Tuning an antibody against a Pseudomonas peptidase domain

The surface this antibody covered was a patch of strands and loops on a peptidase S24/S26A/S26B/S26C domain-containing protein from Pseudomonas. The strands offered isoleucine, leucine, tryptophan and arginine side chains, while the loops were rich in small and acidic residues.

Target sequence: MSADALQLPVYRGASCGWPSPTTDYAEHPLSLDELVGISASSTFLARATGTSMTGAGIHSGDILVIDKALDAAPGNVVIAIVDGEFTVKRLVRDGHRCSLVAENPDTAPLVFGDGEEVAIWGVVKWTLHRHA

Starting antibody, heavy-chain and light-chain variable domains: VH: QVQLVQSGAEVKKPGSSVKVSCKASGGKLLNGRIHWVRQAPGQGLEWMGEIDLLREKIDYNQRFKGRVTITADESTSTAYMELSSLRSEDTAVYYCARSSTGLVPLKFYIWGQGTLVTVSS VL: DIVMTQTPLSLSVTPGQPASISCRSSQSLLNSYGFLLLHWYLQKPGQSPQLLIYEASYRYSGVPDRFSGSGSGTDFTLKISRVEAEDVGVYYCMQSLELPLTFGQGTKLEIK

Co-folded model of the target and the binder:
Amino acid sequence: MSADALQLPVYRGASCGWPSPTTDYAEHPLSLDELVGISASSTFLARATGTSMTGAGIHSGDILVIDKALDAAPGNVVIAIVDGEFTVKRLVRDGHRCSLVAENPDTAPLVFGDGEEVAIWGVVKWTLHRHA
Amino acid sequence: QVQLVQSGAEVKKPGSSVKVSCKASGGKLLNGRIHWVRQAPGQGLEWMGEIDLLREKIDYNQRFKGRVTITADESTSTAYMELSSLRSEDTAVYYCARSSTGLVPLKFYIWGQGTLVTVSS
Amino acid sequence: DIVMTQTPLSLSVTPGQPASISCRSSQSLLNSYGFLLLHWYLQKPGQSPQLLIYEASYRYSGVPDRFSGSGSGTDFTLKISRVEAEDVGVYYCMQSLELPLTFGQGTKLEIK
């Protein structure tokens, strides 16, 4: 896999102001497949729908790169199963209470106690967003 | 409310295998992890391994050197632990226990009633 | 493997008196997110273990408030403010920082 991966140059960081016309490379060449780890058997792709996570930079139509082997920790964006449906939320913890929170003010959080079960399928590691 | 109900006691000869079942009722098997813990007579607790069916992850304690196999059947909501090449020191009560799936930390908030396995010649 | 060491291994207590059980780990149980991955269980005579305290200091639902947990890093303590007859059994600490999950040797609590 890695021997056959397409490698592309990585330019030194771009400013949000006037672009600098430079060919100066800041890093070794990069394969997107290696960066996002898509060759691992625990890695999955899903297309996001809806607007509940726009506060986390996830928009409808985006591609999510998900790792099913990672345990979720506070601050992670996760794929959870709620009422039999997959949903994208941020895991938040306050003391012993956990909640699944949308990153959109129009969606109410889902709160869990210490004896309640939540099914977290995977952790979102990357969002691939197309601008044009 | 999830409950774990285990299969009954067994008497086995050295060199044979035993398969203990753990049925989850009152909830879905895949909404939590199932761990296997044993306790030899008069001894403490020893973790043997775990299965996370939702995330298709199985982990074993290397102390058992591949003698333990953990499986699950979602359609019957039942997890299984098979211990092969039994020795007299494998005589113990075998528990299943449940923890959350996909979350840190792991705590065992529900335990099965235990299954006594006696290995004797 | 993380070794868990409990002291004392046996404890005999007059009803109504306090009890204290120590658990020491071979390495810190504080993970990178700030969780103390240490849990306490009670196994009453003839029963399965039951969860008492999780993450060093949080009481599980239904556990009486006479039970408390504390500690940091490698040193943890379970306290019972006033021991009752129903508290008889074996107390175990468990670490969940890394696999294999490991338990202390147990502390047997008896009423004298």

All structures and binding outcomes here were predicted by computer, and none was measured. Positions were numbered sequentially along each chain, without an antibody numbering scheme. In each round, a script made replacements in the baseline, meaning the best design so far.

1. The replacements were heavy-chain R to Q at position 55 and K to I at position 107. In this variant, the predicted interaction with the target was greatly weakened. Heavy-chain R55 had formed a salt bridge with target D71, hydrogen-bonded to the backbone of target K68, A69 and L70, and rested against target K68 and W121. Heavy-chain K107 had only grazed target D114. The variant could not be placed reliably, and losing the arginine's charge and reach seemed the likelier cause. The baseline stayed.

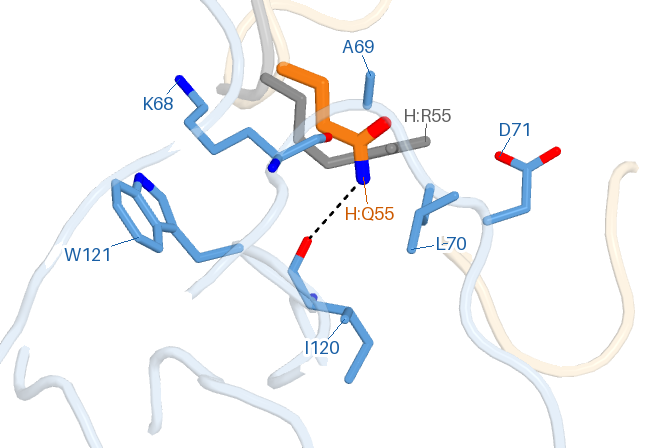
Heavy-chain R (gray) to Q (orange) at position 55, with target residues including K68, D71 and W121 in blue. Here and below, any dashes link polar atoms that lie close in one sampled model; the text follows the consensus of the predictions, so the two can differ.

2. The short version for heavy-chain N to Y at position 31 and S to K at position 100: likely better binding. Heavy-chain N31 had scarcely reached the target, whereas the larger tyrosine lay against target I81 and A119. Heavy-chain S100 had lacked a stable contact, but lysine hydrogen-bonded to the backbone of target G113, D114 and E116, bringing positive charge to an acidic loop. Either gain could have mattered, and both replacements entered the baseline.

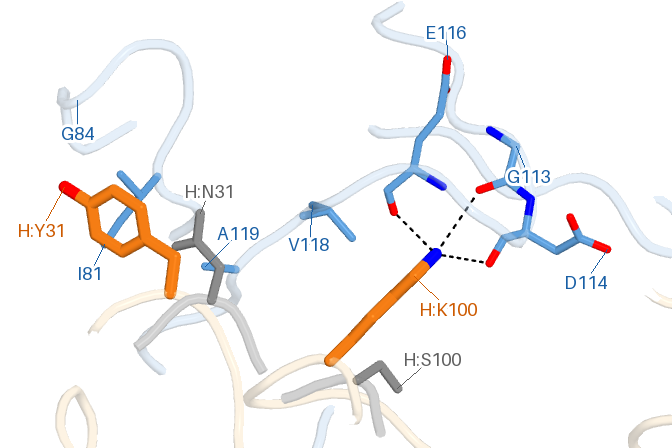
Heavy-chain N to Y at position 31 and S to K at position 100, with target residues including I81, G113, D114, E116 and A119.

3. On this prediction, heavy-chain T to W at position 101 with light-chain F to Y at position 35 would have made binding much weaker. Heavy-chain T101 had sat against target A119 and shared a backbone hydrogen bond with target I120, while light-chain F35 had touched target P74. No dependable complex emerged. Tryptophan may have been too bulky so close to the target's backbone, though its effect was not isolated. Neither replacement was kept.

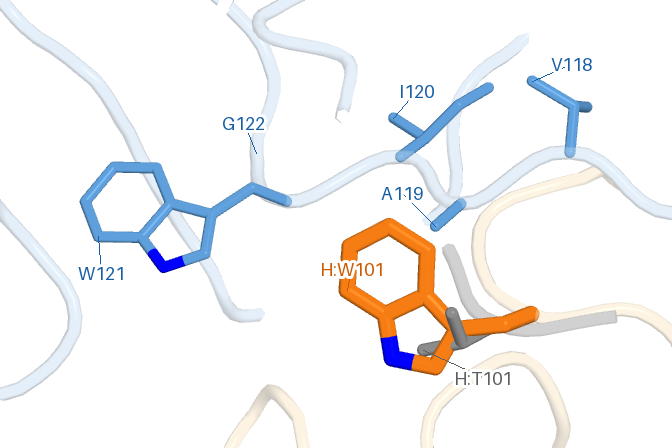
Heavy-chain T to W at position 101, beside target residues V118 through G122.

4. With heavy-chain V to I at position 104 and light-chain Y to F at position 60, the antibody likely ranked above the baseline as a binder. The isoleucine preserved valine's contact with target D71 and backbone hydrogen bond to target A72, and it added packing against A72. The phenylalanine still covered target D114 and G115, so that contact did not need tyrosine's hydroxyl. A snugger fit plausibly helped, although light-chain Y58 lost its contact with target H96. Both replacements were carried forward.

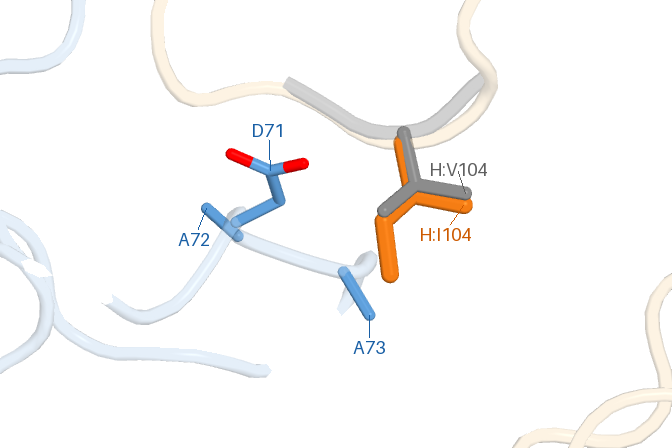
Heavy-chain V to I at position 104, with target D71, A72 and A73.

5. Changing heavy-chain P to S at position 105 and light-chain L to N at position 36 helped predicted binding. Neither position held a steady contact before or after, so direct contacts did not explain the gain. Elsewhere, heavy-chain I104 reached target A73 and light-chain Y54 and Y58 engaged target H96, while heavy-chain R55 lost its hydrogen bond to target A69. The antibody's loops may have settled differently. This variant became the baseline.

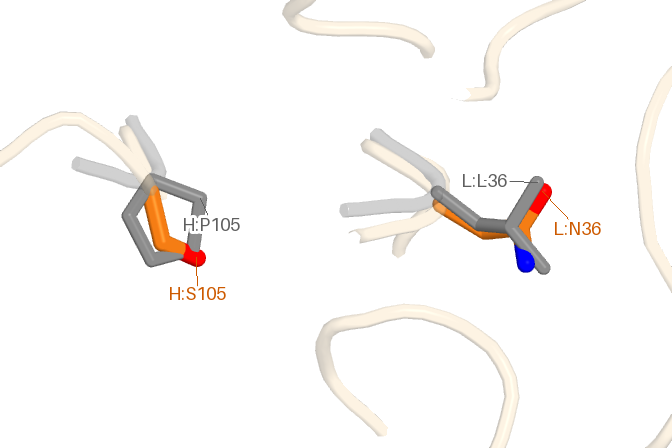
Heavy-chain P to S at position 105 and light-chain L to N at position 36, with no target residue near enough to draw.

6. Next came light-chain Y to N at position 54 and R to D at position 59. In this variant, the modelled interaction was weakened. Light-chain Y54 had hydrogen-bonded to target H96 and D114, but the shorter asparagine only brushed target R93 and D114. Light-chain position 59 kept its hydrogen bond to target H96, made through its own backbone. The lost tyrosine contacts offered one explanation, and added negative charge near an acidic surface another. Both replacements were dropped.

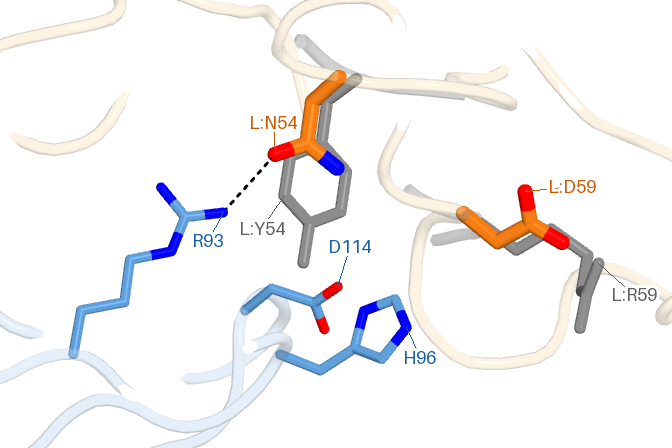
Light-chain Y to N at position 54 and R to D at position 59, with target R93, H96 and D114.

7. The short version for heavy-chain G to L at position 102 and I to V at position 104: likely far worse binding. Both positions had made backbone hydrogen bonds with target A72, and the variant had no trustworthy placement. Valine had been accommodated in earlier designs, which pointed toward the leucine. Glycine, having no side chain, probably allowed a close approach that leucine blocked. The baseline held.

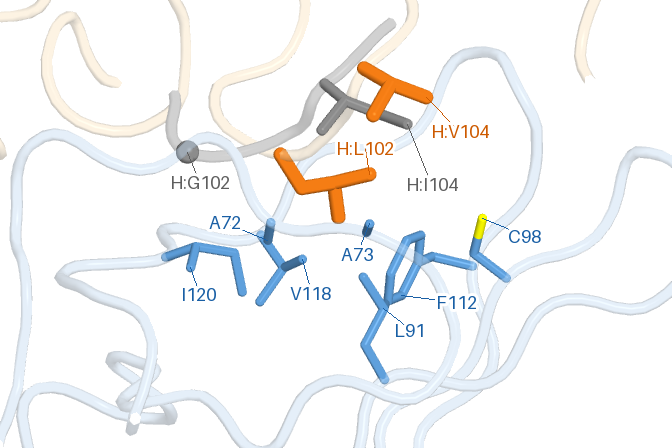
Heavy-chain G to L at position 102 and I to V at position 104, with target residues including A72, A73, L91 and I120.

8. On this prediction, light-chain Y to D at position 33 and F to L at position 60 would have made binding weaker. The aspartate still touched target A73, as tyrosine had, though a small charged group is a poorer partner for alanine's methyl. The leucine kept phenylalanine's contact with target D114 but lost target G115. Giving up either broad aromatic face could have been costly, and the pair was discarded.

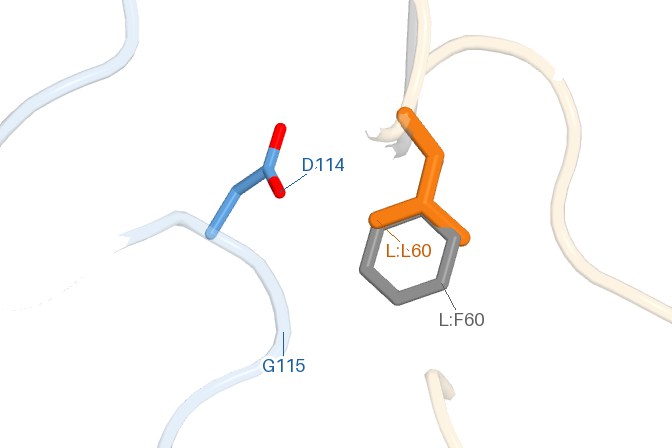
Light-chain F to L at position 60, with target D114 and G115.

9. With heavy-chain R to M at position 55 and light-chain Y to Q at position 58, the antibody likely ranked far below the baseline as a binder. Its position on the target became uncertain. Methionine is long, but it could not reproduce arginine's salt bridge to target D71 or hydrogen bonds to the backbone of target K68 and L70. That echoed round 1, although removing the light-chain ring that lay on target G95 and H96 may also have contributed. Neither replacement survived.

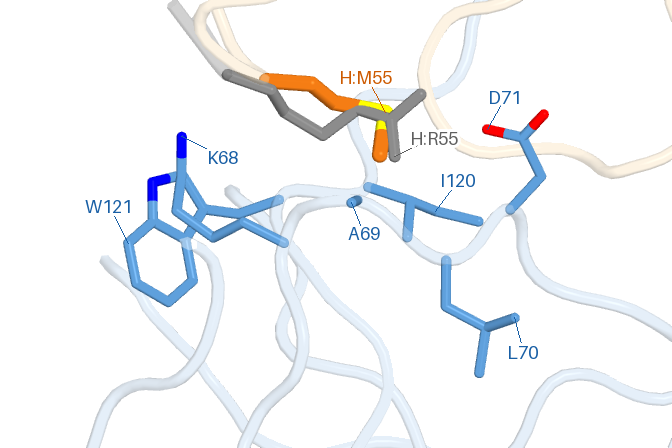
Heavy-chain R to M at position 55, with target residues including K68, L70, D71 and W121.

10. Changing heavy-chain E to D at position 56 and light-chain E to Q at position 98 was roughly neutral for predicted binding. The shorter aspartate maintained the salt bridge with target K68, suggesting that either acid could serve. Light-chain position 98 had no lasting target contact in either form. The baseline was left unchanged.

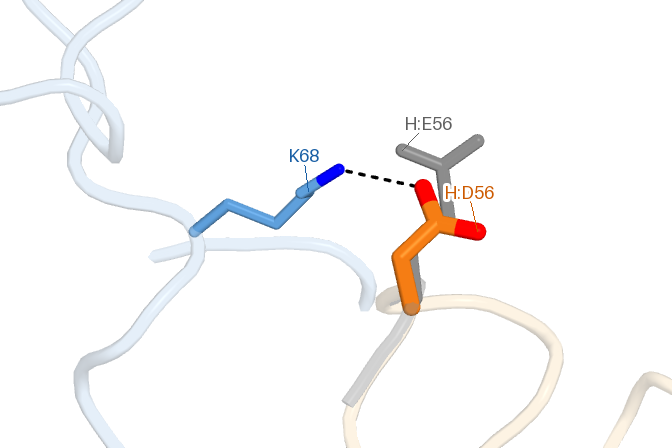
Heavy-chain E to D at position 56, with target K68.

11. This round paired heavy-chain E to I at position 56 with heavy-chain L to V at position 103. In this variant, the computed interaction was weakened. The uncharged isoleucine gave up the salt bridge with target K68. Heavy-chain L103 had nestled against target L91 and I120, which the shorter valine hardly reached. The electrostatic and hydrophobic losses could not be separated, and neither replacement was kept.

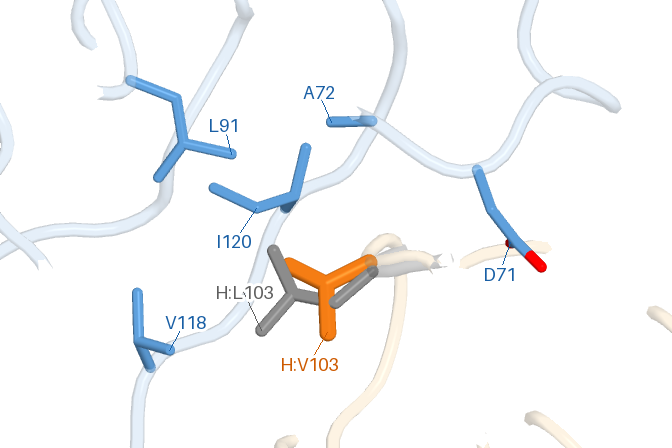
Heavy-chain L to V at position 103, with target residues including L91 and I120.

12. The short version for heavy-chain K to S at position 100 and I to V at position 104, both returns to starting residues: likely worse binding. Serine lost lysine's hydrogen bonds to the backbone of target G113, D114 and E116. Valine retained the backbone bond to target A72 and packed against target D71, A72 and A73, so the missing lysine seemed the larger problem. The baseline stood.

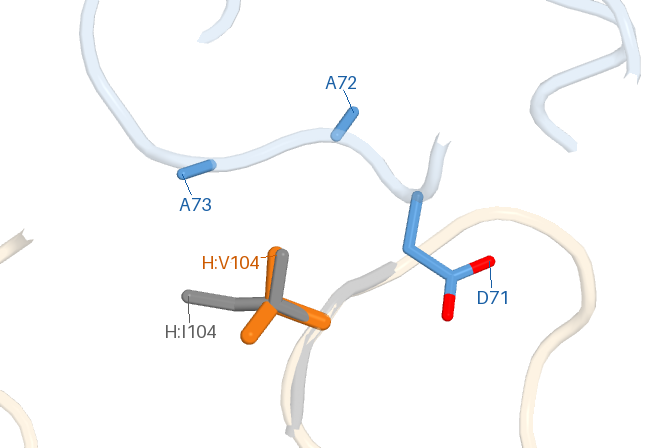
Heavy-chain I to V at position 104, with target D71, A72 and A73.

13. On this prediction, heavy-chain R to H at position 98 and light-chain Y to N at position 33 would have made binding much weaker. Histidine, shorter and mostly uncharged, lost arginine's salt bridge with target E117, while the asparagine still met target A73. Light-chain R59, F60 and S61 also lost contacts with target H96, G115 and D114, respectively. The salt bridge may have steadied that whole region, although its role was not isolated. Both replacements were set aside.

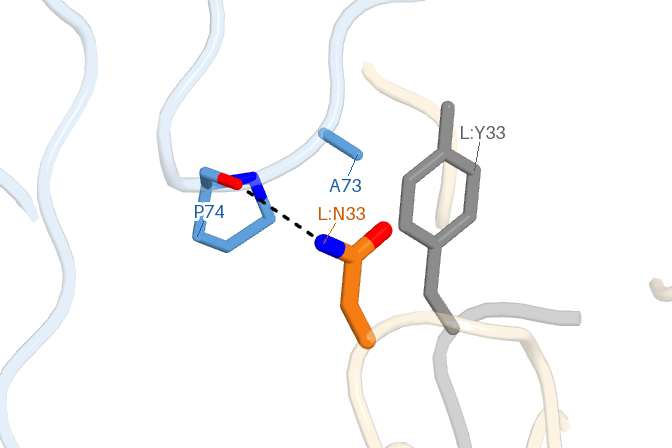
Light-chain Y to N at position 33, with target A73 and P74.

14. With heavy-chain G to H at position 102 and I to E at position 110, the antibody likely ranked far below the baseline as a binder. Heavy-chain G102 had bonded to the backbone of target A72, and heavy-chain I110 had only skimmed target E117. No reliable bound arrangement was found. Crowding at the glycine site would have fit round 7 too, but the new glutamate could also have repelled target E117. The baseline remained.

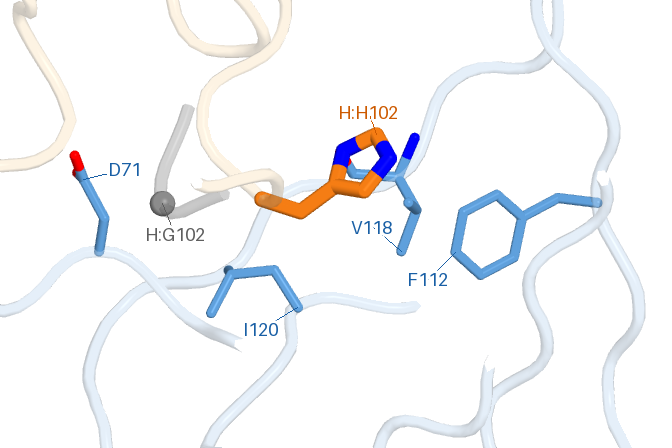
Heavy-chain G to H at position 102, with target D71, F112, V118 and I120.

The best design was the one from round 5, carrying heavy-chain Y31, K100, I104 and S105 with light-chain N36 and F60. It was predicted to bind far better than the starting antibody, and its interface was modelled with moderate confidence.

Final sequence: VH: QVQLVQSGAEVKKPGSSVKVSCKASGGKLLYGRIHWVRQAPGQGLEWMGEIDLLREKIDYNQRFKGRVTITADESTSTAYMELSSLRSEDTAVYYCARSKTGLISLKFYIWGQGTLVTVSS VL: DIVMTQTPLSLSVTPGQPASISCRSSQSLLNSYGFNLLHWYLQKPGQSPQLLIYEASYRFSGVPDRFSGSGSGTDFTLKISRVEAEDVGVYYCMQSLELPLTFGQGTKLEIK

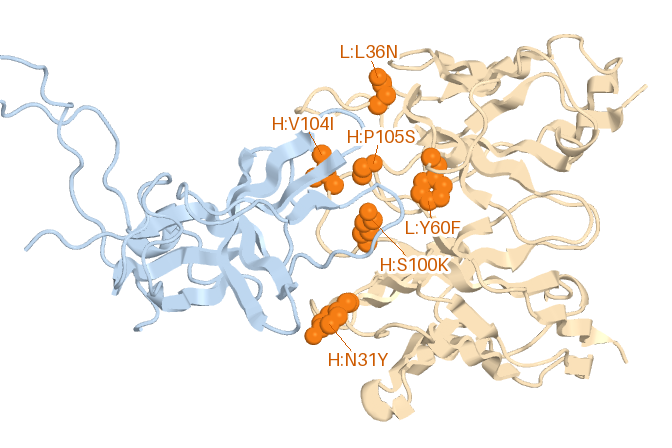
The whole final complex, with the target in pale blue, the antibody in pale orange and the side chains that differ from the start as orange spheres.

What did this target want from a binder? Because replacements came in pairs, preferences at single positions remained inferences. The predictions favored long, positive side chains facing the target's loops: heavy-chain R55 at target D71, heavy-chain R98 at target E117, and heavy-chain K100 along the backbone around target D114. Opposite target K68, they favored an acid of either length at heavy-chain position 56.

In the third heavy-chain binding loop, they favored a compact T101 and G102 against the target's backbone, followed by hydrophobic L103 reaching target L91 and I120, and I104 on target A72 and A73. Aromatic rings completed the preferred interface: heavy-chain Y31 on target I81 and A119, light-chain Y33 on target A73, and light-chain Y54, Y58 and F60 around target H96 and D114. The predictions argued against adding bulk at heavy-chain positions 101 and 102, removing the charges that met the target, and trading these rings for smaller side chains.